Biochemist: A loop tyrosine sits among helices at the site where this nanobody meets its target, the BLUF domain-containing protein from Thalassolituus.

The target sequence is: MNLVRLIYASHKTEFWNDLELGKLLESAQRFNKAKNLTGMLYFNRKYFLQCIEGQRDDVSALYSEIVKDKRHRDVQILAFEEIDEREMEHWNMCYLPDSQVTQSMVLKYTNGTDFDPFSMTGRGALNFMLNASRQLKASQRDVAEKPAGH

The starting nanobody is: QVQLVESGGGLVQAGGSLRLSCAASRRTSSLYLMAWFRQAPGKEREFVAKIYWSDGDTTYGDSVKGRFTISRDNAEYLVYLQMDSLKPEDTAVYYCAALYGELDGSNYLVYKYWGQGTQVTVSS

Folding the sequences together gives this model.
Amino acid sequence: MNLVRLIYASHKTEFWNDLELGKLLESAQRFNKAKNLTGMLYFNRKYFLQCIEGQRDDVSALYSEIVKDKRHRDVQILAFEEIDEREMEHWNMCYLPDSQVTQSMVLKYTNGTDFDPFSMTGRGALNFMLNASRQLKASQRDVAEKPAGH
Amino acid sequence: QVQLVESGGGLVQAGGSLRLSCAASRRTSSLYLMAWFRQAPGKEREFVAKIYWSDGDTTYGDSVKGRFTISRDNAEYLVYLQMDSLKPEDTAVYYCAALYGELDGSNYLVYKYWGQGTQVTVSS
Repeated sequence: MNLVRLIYASHKTEFWNDLELGKLLESAQRFNKAKNLTGMLYFNRKYFLQCIEGQRDDVSALYSEIVKDKRHRDVQILAFEEIDEREMEHWNMCYLPDSQVTQSMVLKYTNGTDFDPFSMTGRGALNFMLNASRQLKASQRDVAEKPAGH
Repeated sequence: QVQLVESGGGLVQAGGSLRLSCAASRRTSSLYLMAWFRQAPGKEREFVAKIYWSDGDTTYGDSVKGRFTISRDNAEYLVYLQMDSLKPEDTAVYYCAALYGELDGSNYLVYKYWGQGTQVTVSS
């Protein structure tokens, strides 16, 4: 079995542009679908936190490209492990908006009041992203069920 | 369809103040951020300010930091740009922008919308 999970954190740089977020996600989702990669990406004004699941050689090759991307720096692996099953099989790349991060979640998974993924364990980062994704699904289901005006 | 309706532009003397507002017609929690940009004649579009909708966190362009304030009315889906200590160099068309993110099957898609712009003219 060659199924692996990679979790990494990094710093956002001046080359990041929020207005290109949609283009970035569409490109990542297309690439991941072609290689059966699944995962989640969280970021805020300072940090990226990403989880990627898939075949070891595909994940290893993707990580090599990730470290070359100038839109972030100080890339640090929080976990790289063989897994028996995916946790994120529904997502080619789920974006987790920082609206899913409350002060209680920050305290639960980090050392302080500011979100800092470099202070997380790999297991903590995984659980953080899974919790945030459940909140996102609940939020999006509520929006989809509401009438658009009359 | 998302419409962004800007208002509050006009003519003001240097040193004066002006407040722009922008209303987003789509009032959903999928709104990720709202922002102001500006474009003076013969220049490229310049980032002015943005506000993340979930927590109200803000970022400013270097040329306006300390003089301009972005704020929001979260319940009414309005964003404001308070412009103080205005200079002739602030003369431009000011554009409101909004990004929405939504789940579509197994993908998260982001949609970008622009307003039509409002003219701000600062006389010396």

Structural biologist: All structures and outcomes here are computed, so they are plausible predictions that no measurement has confirmed. Numbering is sequential along each chain, without an antibody scheme.

Biochemist: Take L103G, in the nanobody's CDR3. The leucine rests against target W91, L136, K137 and Q140.

Structural biologist: The calculation disfavors it and finds no reliable placement, so the start remains the working design. Glycine probably leaves that patch uncovered and loosens the loop.

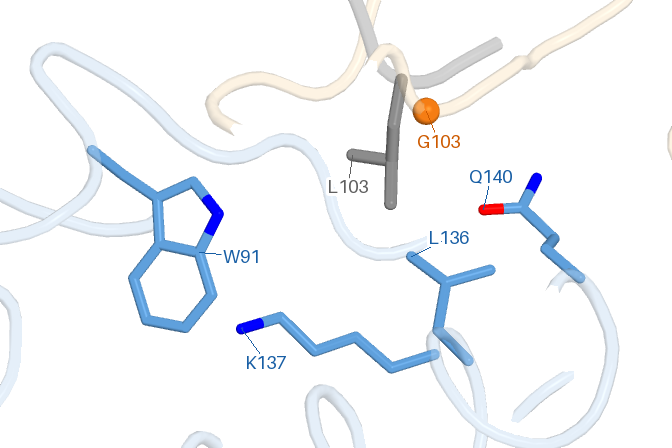
L103G beside target W91, L136, K137 and Q140, with the old side chain gray, the new orange and target residues blue. Here and below, any dashes link polar atoms that lie close in one sampled model; the text goes by what most predictions agree on, which may be fewer bonds.

Biochemist: What about K50F with L103V? In CDR2, K50 forms a salt bridge with target D18, while L103 covers that same patch.

Structural biologist: This candidate is favored and becomes the working design. F50 lies against target D18 and L19, and V103 retains target W91 and Q140. Binder F47 joins in at target L19 and S106 pairs backbones with target N92, although L33 leaves target D18. Enclosing the target's leucine in aromatic rings may help, but neither mutation can be credited alone.

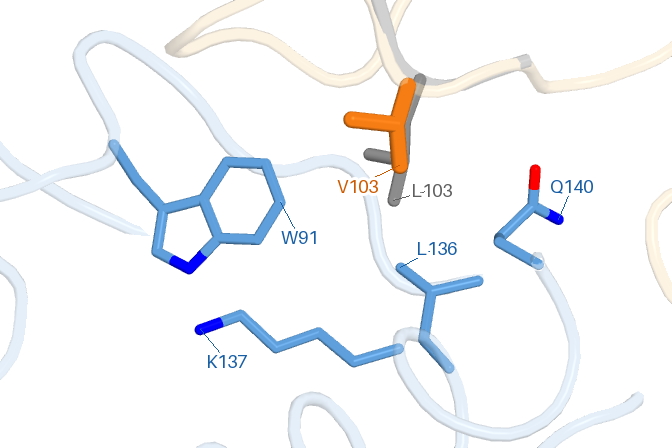
L103V with target W91, L136, K137 and Q140.

Biochemist: And S106N with Y108N, both in CDR3? S106 hydrogen-bonds to the target backbone at H90 and N92; Y108 lies across target C94, Y95, P97 and L136.

Structural biologist: The pair is disfavored. The nanobody shifts, with N106 against target H90 and N108 hydrogen-bonding to target Q29 and Y95. Those bonds may not repay the ring's lost packing on target P97 and L136.

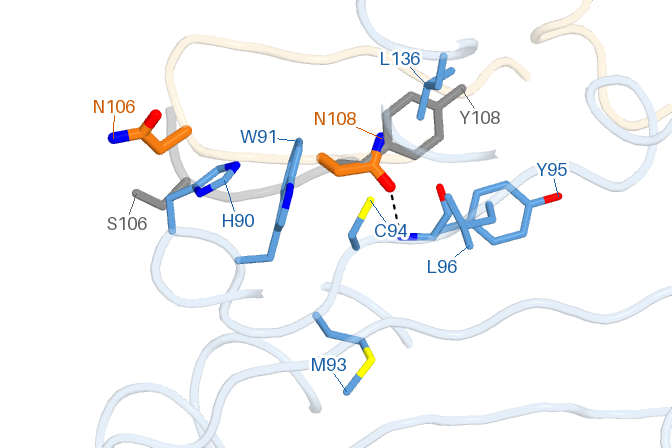
Y108N and S106N near target H90, C94, Y95 and L136.

Biochemist: How do S106P and K112E fare? The serine makes those backbone bonds, and K112, in CDR3, grazes target L19.

Structural biologist: They are disfavored by the calculation. P106 keeps the backbone bond to target N92 but lacks the one to H90, and E112 finds no lasting partner. Binder N107 gains a bond, but packing on target F43, R45 and L25 is lost, which may outweigh it.

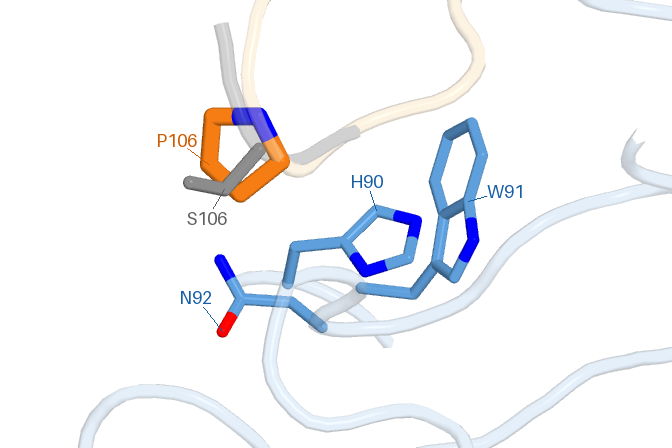
S106P beside target H90, W91 and N92.

Biochemist: Consider R26K, S54R, Y108P and Y113F. S54, in CDR2, hydrogen-bonds to target D98 and touches S99. Binder Y108 covers the target's Y95 patch, while R26 and Y113 make no consistent contact.

Structural biologist: The calculation strongly disfavors this set, leaving no dependable complex. Proline removes the aromatic ring and constrains CDR3, and arginine may crowd CDR2, but their effects cannot be separated.

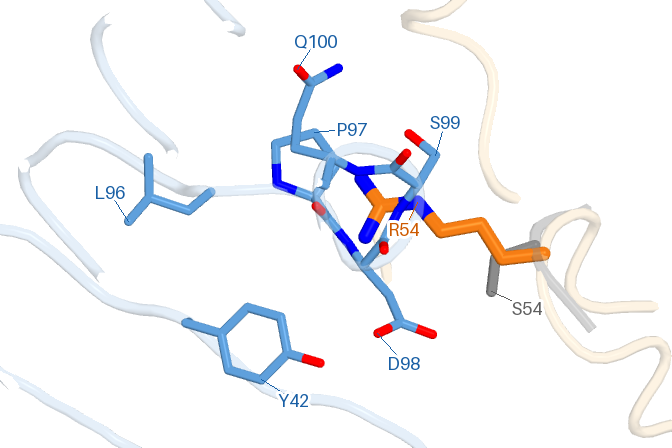
S54R, overlaid on the earlier design's pose, near target P97, D98, S99 and Q100.

Biochemist: What of T28H, V103M, Y108N and Y113F? T28, in CDR1, brushes target D142, V103 meets target W91 and Q140, and the tyrosines sit as before.

Structural biologist: That combination is heavily disfavored, and its placement is uncertain. Changing two CDR3 packing residues together plausibly unsettles the loop.

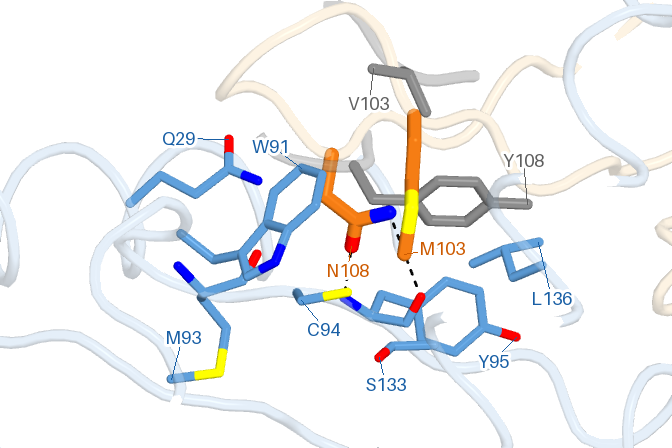
Y108N and V103M among target W91, C94, Y95 and L136.

Biochemist: Next come Y32F, S54G, V103L and S106N. In CDR1, Y32 hydrogen-bonds to target D18 and contacts its L21, F43 and Y95. The other three meet the target around D98, W91 and H90, respectively.

Structural biologist: They are disfavored by a wide margin, with no trustworthy arrangement. Y32F and S54G each remove a hydroxyl facing a target aspartate, a possible cause.

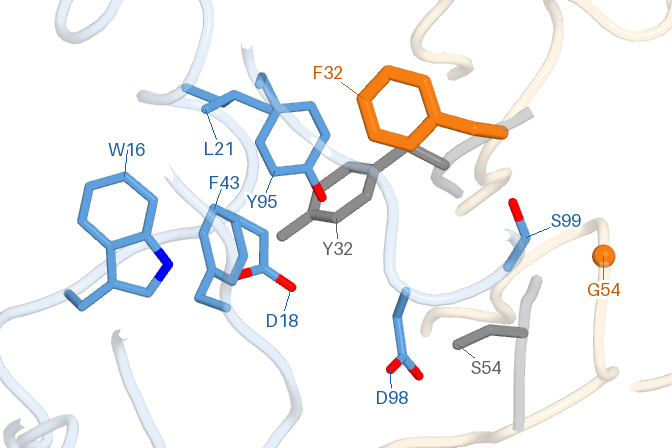
Y32F and S54G with target D18, L21, F43, Y95, D98 and S99.

Biochemist: And G101D alone? This CDR3 glycine only skims target Q140.

Structural biologist: The calculation sharply disfavors it and cannot place the nanobody reliably. That faint contact explains little, though a carboxylate may be poorly accommodated near the rings of target Y95 and P97.

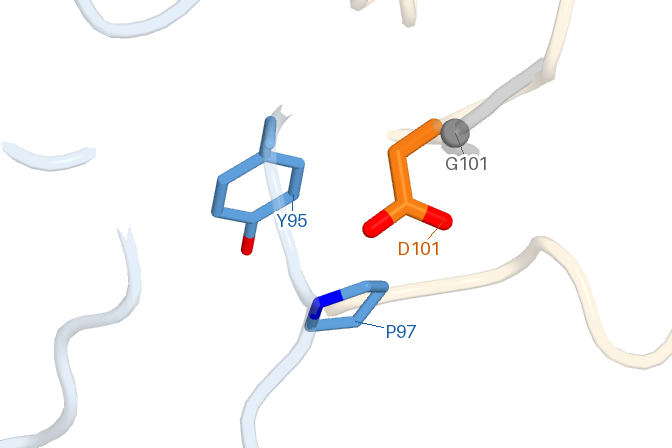
G101D near target Y95 and P97.

Biochemist: What happens with Y32I, E102H, D104R and K112D? Y32 spans target D18 and Y95. In CDR3, E102 brushes target Q140 and K146, K112 grazes target L19, and D104 has no regular partner.

Structural biologist: This candidate is strongly disfavored, without a credible complex. Losing the tyrosine's ring and hydroxyl is a likely cost, though the charge changes could contribute.

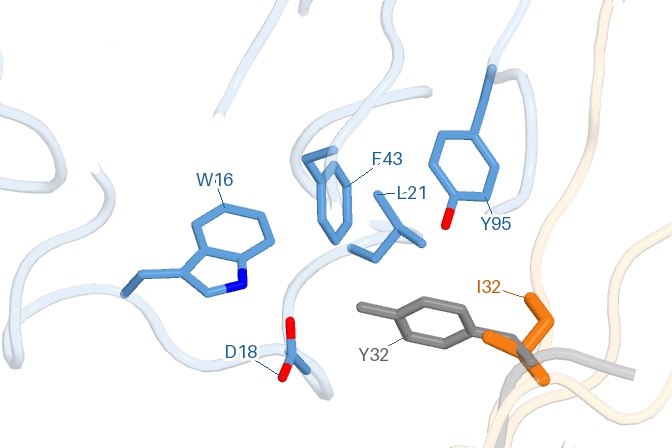
Y32I beside target W16, D18, L21, F43 and Y95.

Biochemist: How about F50K with D104L? F50 contacts target D18 and L19, whereas D104 holds nothing steadily.

Structural biologist: The pair is greatly disfavored, and no clear docking emerges. Restoring lysine presumably sacrifices packing on target L19, but the starting design docks with that lysine, so D104L may matter too.

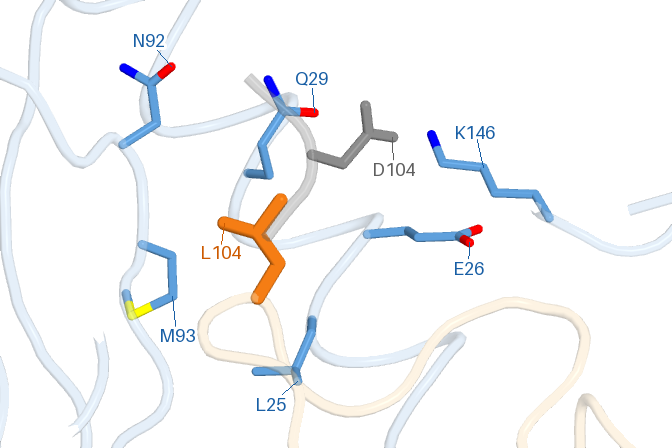
D104L, overlaid on the earlier design's pose, near target L25, Q29, N92 and K146.

Biochemist: Take S29N, G101S, S106D and Y113F. In CDR1, S29 hydrogen-bonds to target S99 and Q100. G101 skims target Q140, S106 bonds to target H90 and N92, and Y113 lacks a stable contact.

Structural biologist: The calculation disfavors these severely, leaving the geometry unresolved. Aspartate at 106 could repel the target's backbone carbonyls, although no single cause is isolated.

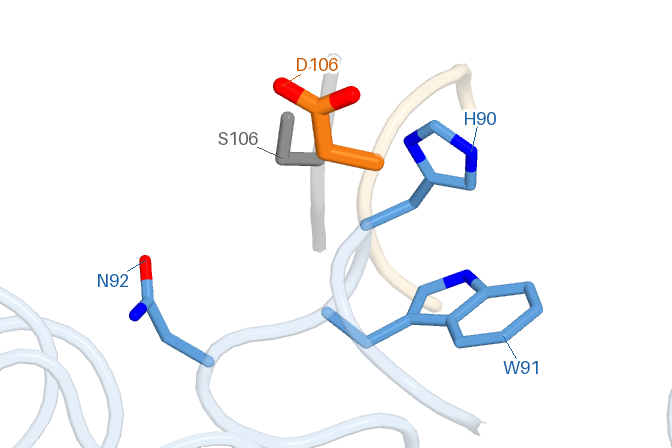
S106D with target H90, W91 and N92.

Biochemist: What does Y108N do by itself? The ring covers target C94, Y95, P97 and L136.

Structural biologist: It is strongly disfavored, with no convincing placement. In this working design, the ring apparently supplies packing that nothing else replaces.

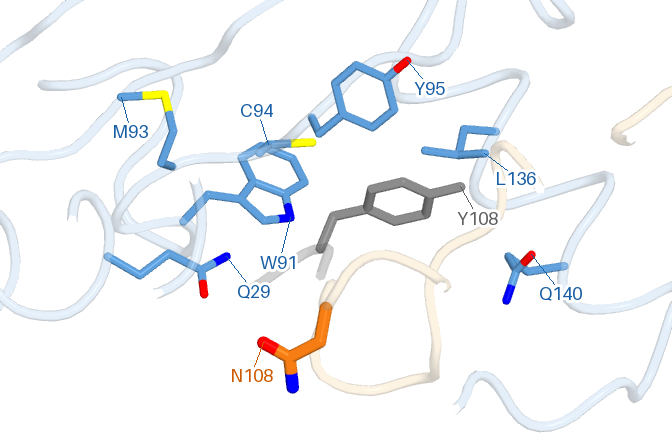
Y108N among target Q29, C94, Y95 and L136.

Biochemist: And S106N by itself, replacing the serine bonded to target H90 and N92?

Structural biologist: The calculation favors it, so it enters the working design. N106 rests on target H90, while binder N107 and Y108 gain hydrogen bonds to the target backbone at M93 and Y95. Binder Y52 loses a bond to target K12, and V103 leaves target W91. Closer pairing of CDR3 with the target loop probably outweighs those losses.

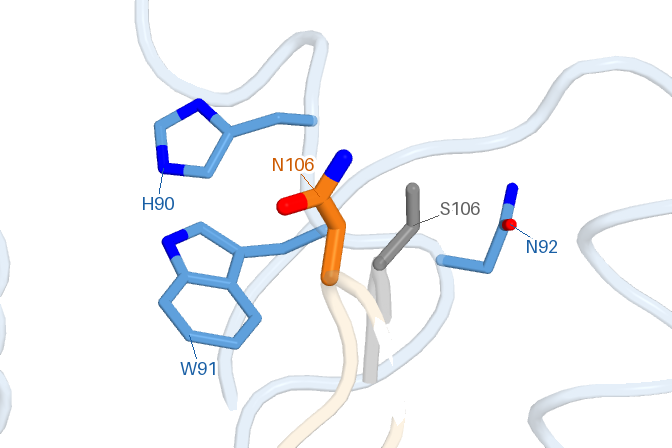
S106N beside target H90, W91 and N92.

Biochemist: Now consider Y32L, Y52E, L99Y and V110A. Both tyrosines hydrogen-bond to target D18; Y32 also touches target L21 and Y95, and Y52, in CDR2, target R45. In CDR3, L99 grazes target D18 and L19, and V110 sits against target L21, G22, L25 and Y95.

Structural biologist: This set is heavily disfavored and gives no reliable structure. It removes both hydroxyls serving target D18, puts a negative charge nearby and shrinks a hydrophobic contact, any of which could hurt.

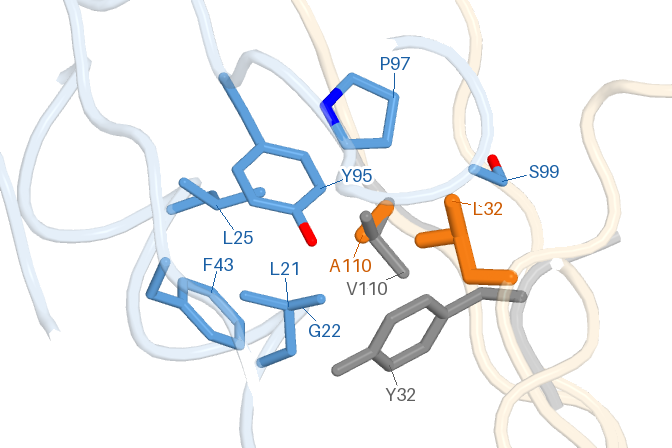
Y32L and V110A near target L21, G22, L25 and Y95.

Biochemist: What about Y52K, G101L, Y108N and L109V? Y52 engages target D18 and R45, and G101 now has no persistent contact. Y108 spreads over target W91, C94, Y95, P97, L136 and Q140, while its neighbor L109 touches target L25.

Structural biologist: This candidate is favored by the calculation, and all four mutations are kept. K52 forms a salt bridge with target D18, L101 covers target Y95 and P97, and N108 hydrogen-bonds to target Q29 and the Y95 backbone. V109 merely brushes target Q29. Binder L33 gains target D18 and L19, while V110 loses target L25 and Y95. L101 may take over the lost ring's packing, which would explain why Y108N is tolerated here, but no candidate isolates that effect.

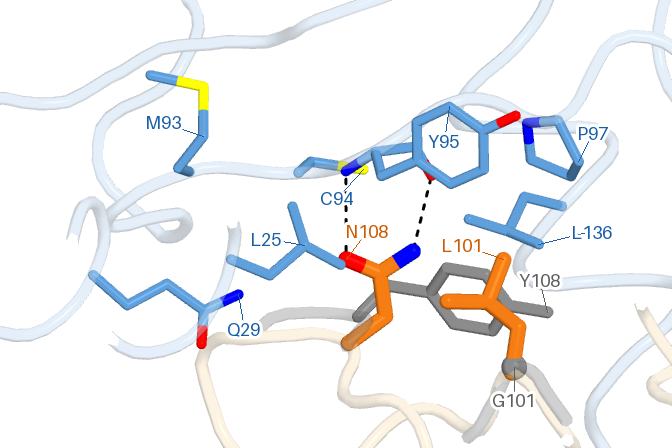
Y108N and G101L with target Q29, C94, Y95 and P97.

Biochemist: Which design comes out best overall?

Structural biologist: That one, carrying K50F, Y52K, G101L, L103V, S106N, Y108N and L109V. It is strongly favored over the start, and its interface is confidently predicted.

Its sequence is: QVQLVESGGGLVQAGGSLRLSCAASRRTSSLYLMAWFRQAPGKEREFVAFIKWSDGDTTYGDSVKGRFTISRDNAEYLVYLQMDSLKPEDTAVYYCAALYLEVDGNNNVVYKYWGQGTQVTVSS

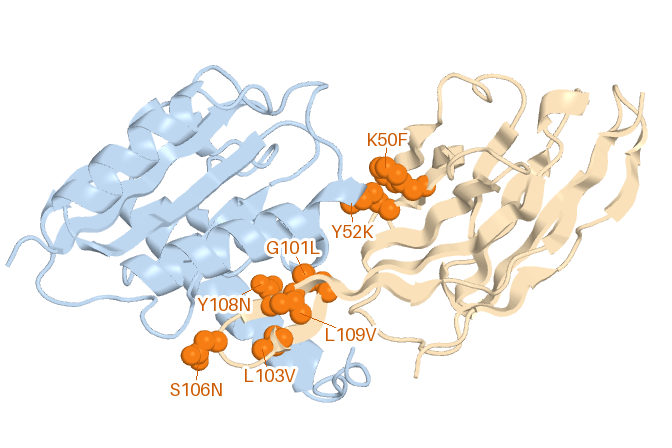
The whole final complex, with the target pale blue, the binder pale orange and side chains differing from the start as orange spheres.

Biochemist: So what does this target want from a binder?

Structural biologist: The predictions favor giving target D18 a hydrogen-bond donor and a positive charge, here binder Y32 and K52, and surrounding target L19 with hydrophobic side chains, here L33, F37, F47 and F50. Binder D55 and D57 pair with target R45.

Along the target loop from H90 to P97, they favor hydrogen bonds from binder asparagines 106 to 108, together with nonpolar cover. Binder V103 supplies that for target W91, and either Y108 or L101 does so for target Y95 and P97.

They argue against glycine at binder position 103, aspartate at 101, and removing Y108 without replacement packing. Replacing binder Y32 also looks risky, although that evidence comes only from combined mutations.